# Reshaping a minibinder for a TrmB family regulator

The target is a TrmB family transcriptional regulator from Thermoplasmata.

Target sequence: MNRSETMDVKAFPKIGANCENAVRCFFDLNQQDLRVYRELLENGPGTAQEIGERIGRDRSTAYRSASKLVANHLAVKLVKNRGGGGIYHVYQAVDPFQVQTLLKEAIEEWYNEVMNVVERTAGELRG

Starting binder: MTREEKIELILLMMKNYGKAMKVFKKFYGENGDFDFEDEADVDYAKFELEEFDDDELEKLLKEILKELA

Predicted starting complex, target first:
Amino acid sequence: MNRSETMDVKAFPKIGANCENAVRCFFDLNQQDLRVYRELLENGPGTAQEIGERIGRDRSTAYRSASKLVANHLAVKLVKNRGGGGIYHVYQAVDPFQVQTLLKEAIEEWYNEVMNVVERTAGELRG
Amino acid sequence: MTREEKIELILLMMKNYGKAMKVFKKFYGENGDFDFEDEADVDYAKFELEEFDDDELEKLLKEILKELA
């Protein structure tokens, strides 16, 4: 018996042994993005400049990671007025337990989609 | 023009004209290259423009238009 007997197993997400692997499996995040998340969690909300200083990277690198976190609902972006018409952005990490809830919901959605494929198996085999 | 319209016009000029990009880099102080075929670079440039105050944004727009004239 080999892996070809399990229907499209390669499409199933692969889960590592730690939460970083789970987050990377279900969100499009790299190690730098997770480092930014941890810095925000440990050191509190910050601007892209402040995040960059905390992680030893420039402002644009910090912005790109913070923006990916916001896009994946792992951080929120707070808009503040500077005066004179401009704004600035402060990023805040989403609580780890809320992130866990997001992962559980993502996994459930993925599972339901996969099970829909499984439910069609007999019909597809009959043709 | 609204603030948002100025930002969008500046982004458009930066995408189409290298001279506009050079003016932006002088105002902004950025040392890296921008590639406006890369959405991440466009998003970052917009982020920076949003942080300009109205006077800075107006000065940048005027300087770009002067350079392109």

All structures and outcomes here are computed predictions, with nothing measured in a lab.

## Contacts with the target's glycines and arginines

The first trial makes p.Arg3Tyr in helix 1, where binder Arg3 hydrogen-bonds to the backbone of target Gly85. When this change is introduced, predicted binding is weakened. No reliable bound arrangement emerges, perhaps because a stiff ring cannot reach the backbone as flexible arginine does. The starting binder remains the working design, which only an improvement replaces.

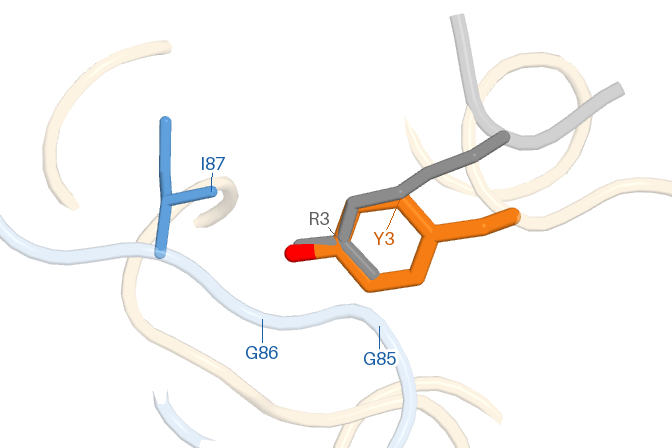
The p.Arg3Tyr site near target Gly85, Gly86 and Ile87, with the old side chain gray, the new one orange and target residues blue. Dashes in these pictures mark polar contacts in a single prediction; a bond that most other predictions lack is treated as absent in the text.

In helix 3, p.Glu48Ser replaces a glutamate that forms a salt bridge with target Arg59. The modelled interface is likely worse than the working design's. The variant's placement is uncertain, and short, neutral serine presumably cannot replace the charge pairing.

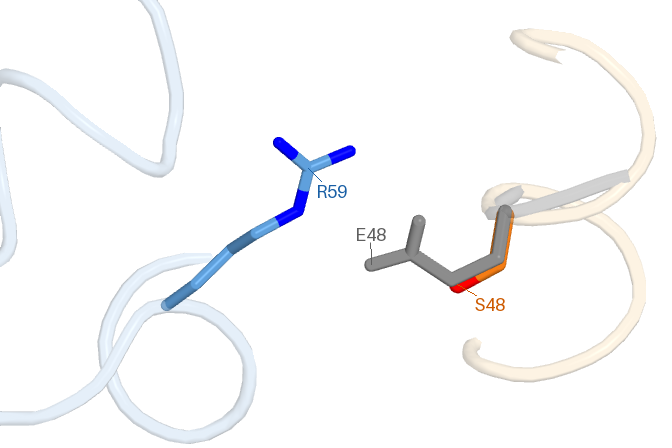
The p.Glu48Ser variant laid onto the earlier pose, beside target Arg59.

Next comes p.Asp53His, at a binder loop residue resting against target Gly84. With this change, recognition is expected to continue about unaltered. Histidine lies against target Arg82 and hydrogen-bonds to the backbone of target Gly83, apparently trading one contact for others of similar worth. The binder keeps Asp53.

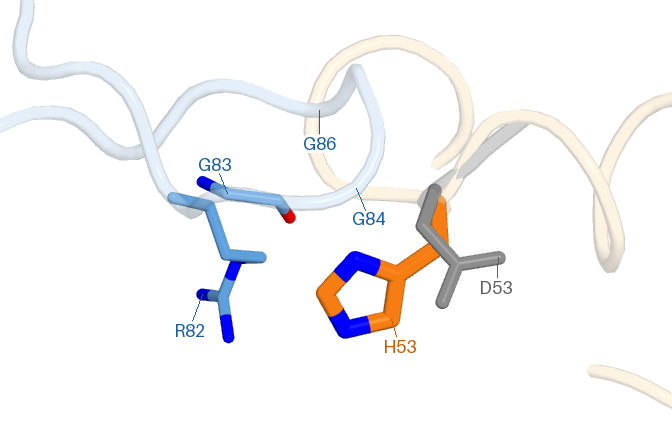
The p.Asp53His site with target Arg82, Gly83, Gly84 and Gly86.

The change p.Ala40Glu lengthens a helix 3 residue that only grazes target Arg64. Where it is made, predicted affinity is preserved. Glutamate forms a salt bridge with that arginine, which may add little because binder Asp41 already pairs with it. Alanine stays.

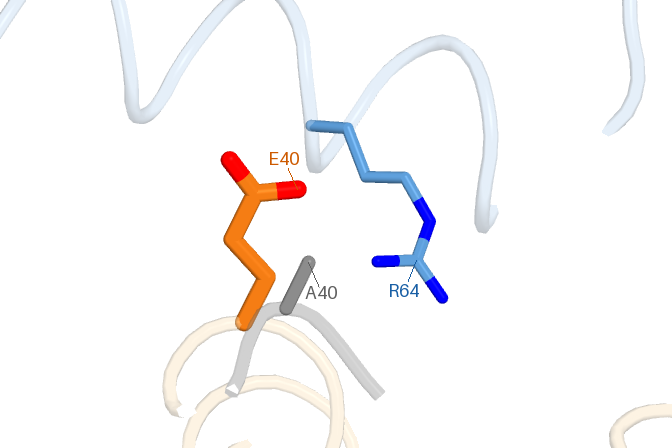
The p.Ala40Glu site with target Arg64.

## Helix 3 and its surroundings

Binder Asp43 hydrogen-bonds through its backbone to target Tyr63, and this trial makes p.Asp43Val. The variant is predicted to bind less avidly than the working design and has no dependable placement. Valine has the same backbone groups, so the cost may be indirect, as branching close to the backbone suits helices poorly.

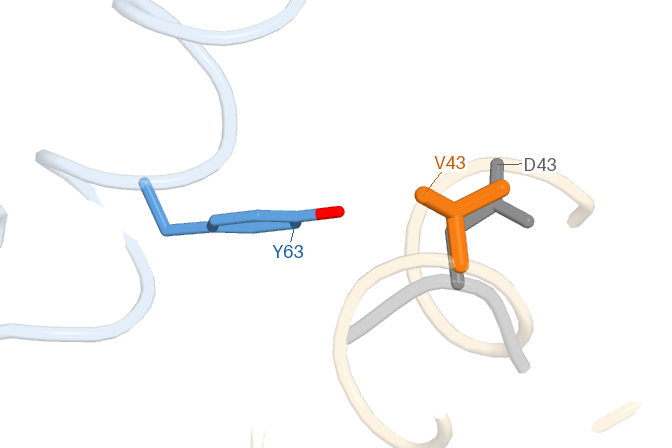
The p.Asp43Val variant laid onto the earlier pose, beside target Tyr63.

Further along helix 3, p.Glu50Ala trims a residue that lies against target Ile87, pairs backbones with it and hydrogen-bonds to target His89. According to the prediction, the binder becomes worse at holding the target. The complex is no longer well defined, suggesting that the side chain matters alongside the backbone bond.

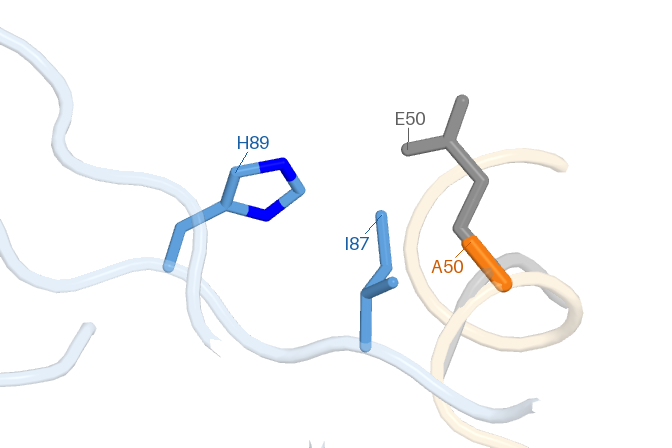
The p.Glu50Ala site with target Ile87 and His89.

In helix 2, p.Tyr28Val alters a residue with no lasting target contact. When it enters the working design, predicted binding is improved. Valine makes no lasting contact either, but binder Glu51 gains hydrogen bonds to the backbone and side chain of target His89, while binder Glu30 comes near the like-charged target Asp58. The smaller residue may let the binder settle differently. This change is carried forward.

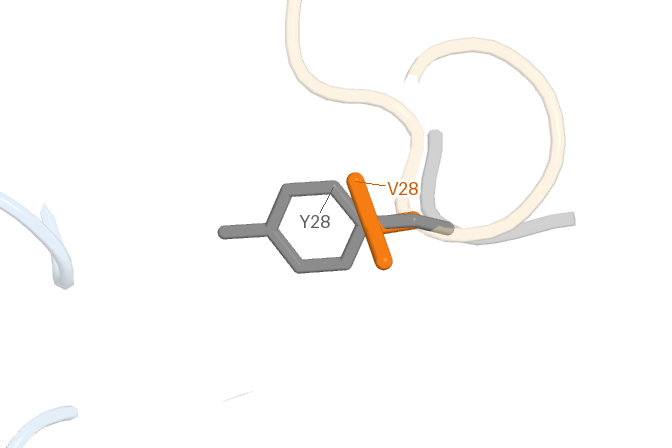
The p.Tyr28Val site, with no target residue close enough to draw.

The next trial combines p.Phe34Met/p.Asp43Thr/p.Tyr44Glu/p.Phe52Tyr. In helix 3, binder Tyr44 sits against target Ser60 and Tyr63, and binder Asp43 now only brushes that tyrosine. In the binder's loops, Phe34 grazes target Arg64, and Phe52 grazes target Arg82 and Gly86. The modelled interface is likely far worse than the working design's, and no clear bound arrangement appears. Losing the ring at binder position 44 is a plausible cause, but the changes cannot be separated.

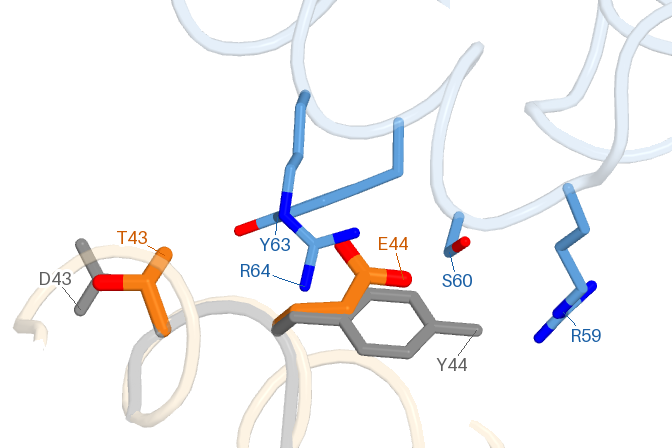
The p.Tyr44Glu and p.Asp43Thr changes laid onto the earlier pose, with target Arg59, Ser60, Tyr63 and Arg64.

At the end of helix 3, p.Glu51Tyr replaces a busy residue. Binder Glu51 forms a salt bridge with target Arg59, lies against target Tyr88, and hydrogen-bonds to target His89 and, through its backbone, to target Arg82. Should this change be made, recognition is expected to deteriorate sharply. The variant cannot be placed reliably. In these surroundings, tyrosine probably gives up polar contacts without finding a compensating fit.

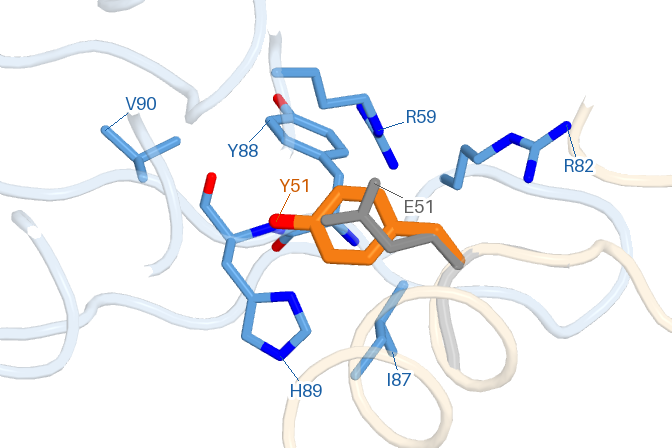
The p.Glu51Tyr variant laid onto the earlier pose, with target Arg59, Arg82, Tyr88 and His89.

Another trial joins p.Phe47Tyr/p.Glu50Thr/p.Phe52Tyr/p.Asp54Glu. Binder Phe47, in helix 3, nestles among target Ala48, Arg59, Tyr63 and His89. Binder Glu50 holds target Ile87 and His89, binder Phe52 skims target Arg82 and Gly86, and binder Asp54, in helix 4, touches target Gly84 and pairs backbones with it. With these changes, predicted affinity falls steeply. No trustworthy complex forms in the model. Shortening binder Glu50 may contribute, as the alanine trial suggests, though no single change can be blamed.

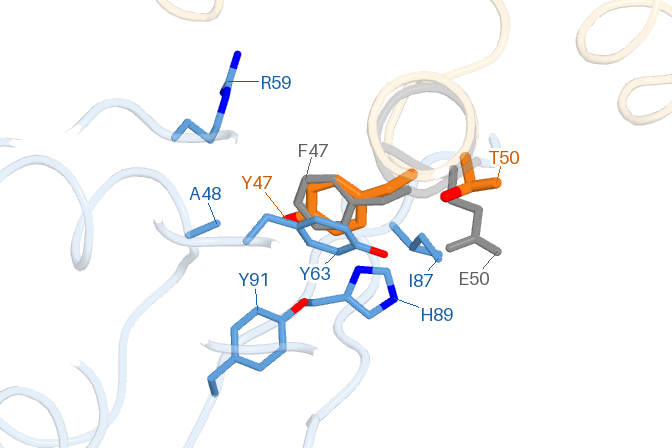
The p.Phe47Tyr and p.Glu50Thr sites with target Ala48, Arg59, Tyr63, Ile87 and His89.

The set p.Tyr44Phe/p.Phe47Asp/p.Leu49Gly/p.Glu51Tyr lies wholly in helix 3. It alters both binder rings that touch target Tyr63, a leucine without lasting target contact, and the glutamate linking target Arg59 and His89. This binder is predicted to bind more avidly than the working design, and all four changes are kept.

Binder Phe44 lies against target Arg59, Ser60 and Tyr63. Binder Asp47 forms a salt bridge with target Lys77, hydrogen-bonds to target Tyr63 and touches target His89. Binder Tyr51 rests against target Arg82 and Tyr88, keeps the backbone bond to that arginine and pairs backbones with target Ile87, while binder Gly49 makes no lasting contact. Elsewhere, the backbone of binder Val28 bonds to target Arg59, binder Asp38 pairs with target Arg64, and binder Asp54 loses its packing against target Gly84.

The tyrosine that is harmful alone is thus part of a favorable set. Perhaps the smaller residue at binder position 47 lets the helix sit in a way that accommodates it, but no trial isolates this.

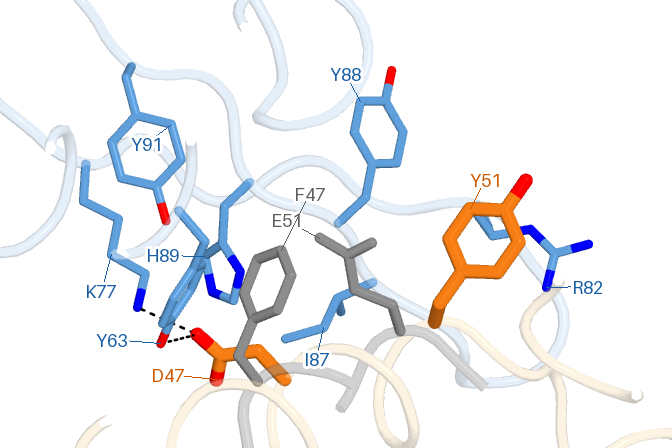
The p.Glu51Tyr and p.Phe47Asp sites with target Tyr63, Lys77, Arg82, Ile87, Tyr88 and His89.

## The loops and helix 4

The combination p.Glu30Asp/p.Asp38Arg/p.Glu48Ile/p.Glu56Arg alters acidic residues. Binder Glu30 sits near target Asp58, while binder Asp38, Glu48 and Glu56 form salt bridges with target Arg64, Arg59 and Arg82, respectively. According to the prediction, the binder becomes far worse at holding the target. Its position is unresolved, probably because the set removes acidic partners and brings positive charge toward the target's arginines.

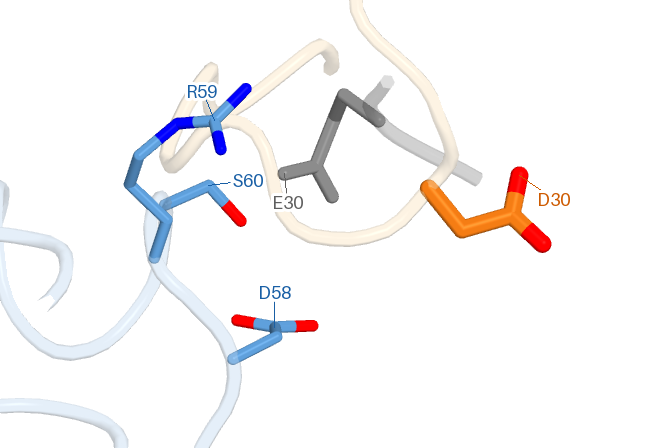
The p.Glu30Asp change laid onto the earlier pose, with target Asp58, Arg59 and Ser60.

With p.Asp53Ser, the binder loop residue against target Gly84 is altered again. When this change is introduced, predicted binding is improved. Serine keeps the same contact, while binder Glu30 settles against target Arg59 and away from target Asp58. A small side chain may suit this close approach to glycine, since removing the charge with histidine brings no gain in the earlier background. Serine joins the working design.

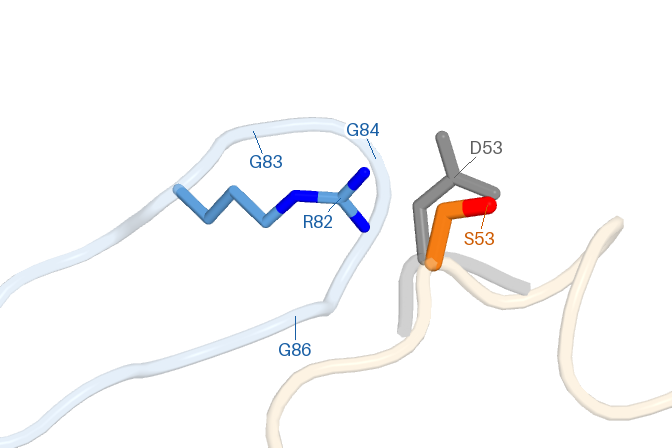
The p.Asp53Ser site with target Arg82, Gly83, Gly84 and Gly86.

In the binder's helix 4, p.Glu58Asp shortens a residue with no persistent target contact. The modelled interface is likely equal to the working design's. Aspartate keeps the charge and also stays clear of the target, which probably explains the tie. It is not adopted.

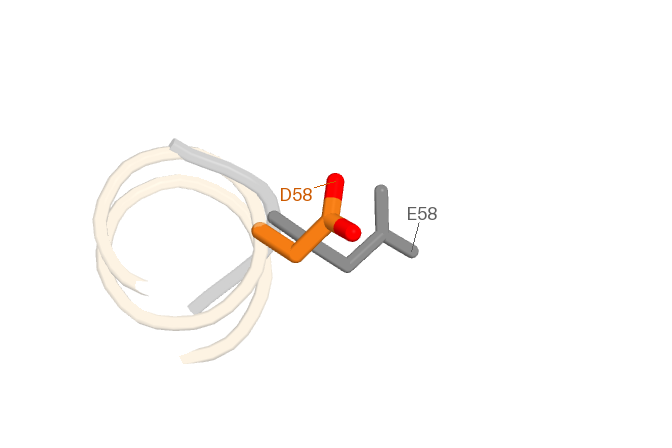
The binder's p.Glu58Asp site, with no target residue close enough to draw.

Binder Asp54 shares a backbone hydrogen bond with target Gly84, and p.Asp54Asn removes its charge. Recognition is expected to continue much as before. Asparagine keeps that bond and adds another from its side chain to the same glycine's backbone, perhaps gaining little over a bond to water. Aspartate stays.

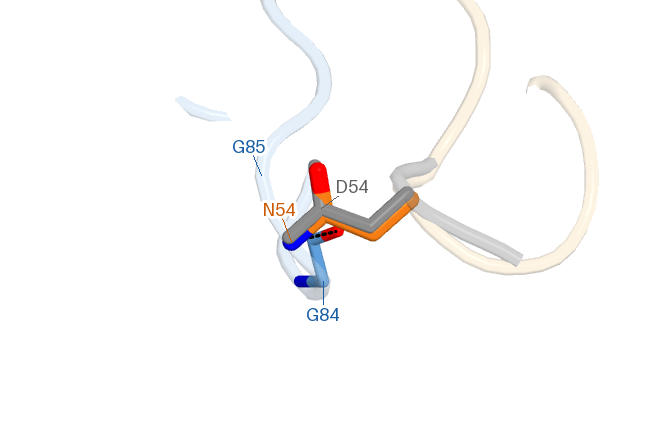
The p.Asp54Asn site with target Gly84 and Gly85.

## Around target Arg82 and Tyr63

The change p.Tyr51Arg replaces a ring that lies against target Arg82 and Tyr88 and hydrogen-bonds to the former. Where it is made, predicted affinity slips. Arginine retains the backbone bonds to target Arg82 and Ile87 and still touches target Tyr88. However, it loses the ring's contacts with target Arg82 and puts positive charge near both that residue and target Arg59, so repulsion is a likely cost.

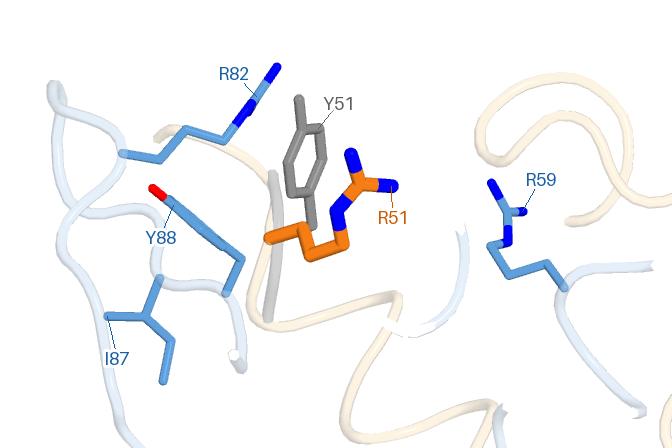
The p.Tyr51Arg site with target Arg59, Arg82, Ile87 and Tyr88.

In the adjoining loop, p.Phe52Met alters a residue that only skims target Arg82, Gly85 and Gly86. The variant is predicted to bind far less avidly than the working design. Methionine has no lasting target contact, binder Glu30 stops packing against target Arg59, and binder Tyr51 loses its side-chain hydrogen bond to target Arg82. The phenylalanine may brace the binder so that other residues meet their partners.

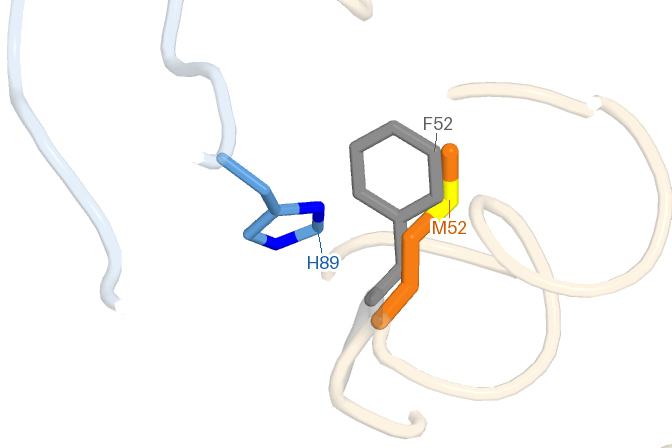
The p.Phe52Met site with target His89, the old binder laid onto the new pose.

Back in helix 3, p.Asp43Trp enlarges the residue whose backbone bonds to target Tyr63. The prediction makes this binder far worse at holding the target, with no settled placement. Crowding is plausible, though valine's earlier cost suggests that aspartate's shape or charge also matters.

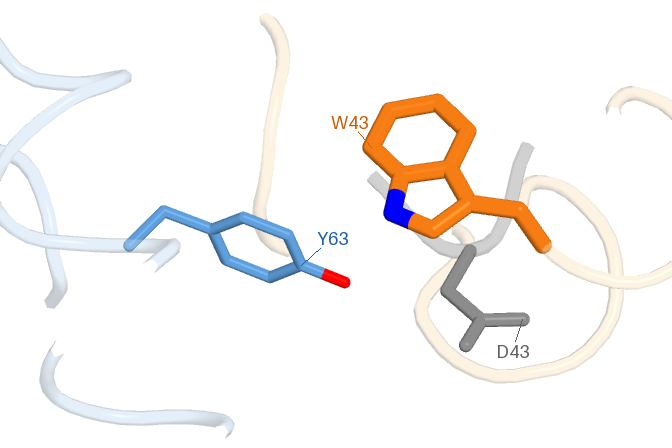
The p.Asp43Trp site with target Tyr63.

In the same helix, p.Lys46Arg exchanges a residue without lasting target contact. When it is introduced, predicted binding is left essentially unchanged. Arginine finds no steady partner on the target either, so the exchange probably has little to act on. Lysine stays.

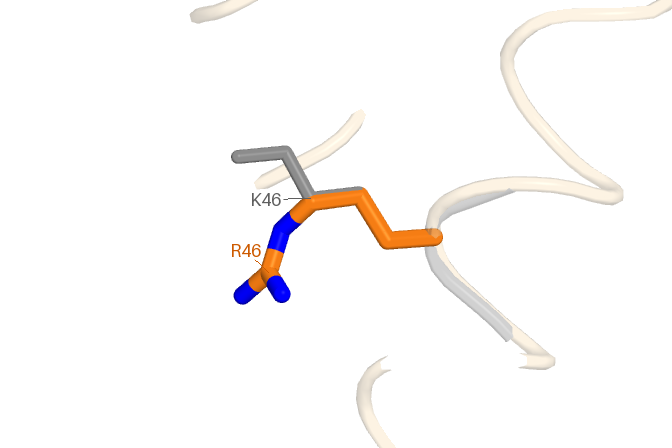
The p.Lys46Arg site, with no target residue close enough to draw.

## The whole interface

The best design carries p.Tyr28Val/p.Tyr44Phe/p.Phe47Asp/p.Leu49Gly/p.Glu51Tyr/p.Asp53Ser. It is predicted to bind far better than the starting binder, and its interface is modelled with confidence.

Final binder: MTREEKIELILLMMKNYGKAMKVFKKFVGENGDFDFEDEADVDFAKDEGEYFSDDELEKLLKEILKELA

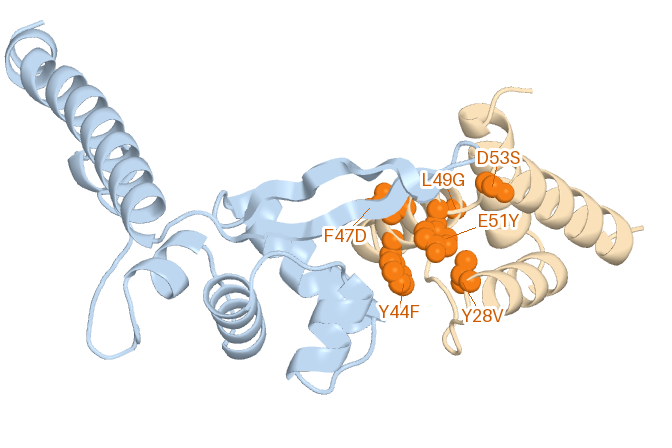
The final complex, with the target pale blue, the binder pale orange and side chains that differ from the start as orange spheres.

The predictions favor acidic side chains facing this target's positive charges: binder Glu30 and Glu48 for target Arg59, binder Asp38 and Asp41 for target Arg64, binder Asp47 for target Lys77, and binder Glu56 for target Arg82. Among them sit two rings, binder Phe44 against target Arg59, Ser60 and Tyr63, and binder Tyr51 against target Arg82 and Tyr88. That tyrosine is favored only together with its companion changes in helix 3.

The target's backbone offers further holds, with binder Glu50 and Tyr51 bonding to target Ile87, binder Asp54 to target Gly84, and binder Arg3 to target Gly85. In supporting roles, the predictions prefer valine at binder position 28, aspartate at 43, phenylalanine at 52 and serine at 53. They disfavor positive charge beside the target's arginines, shortening binder Glu48 or Glu50, and branched or bulky replacements for binder Asp43.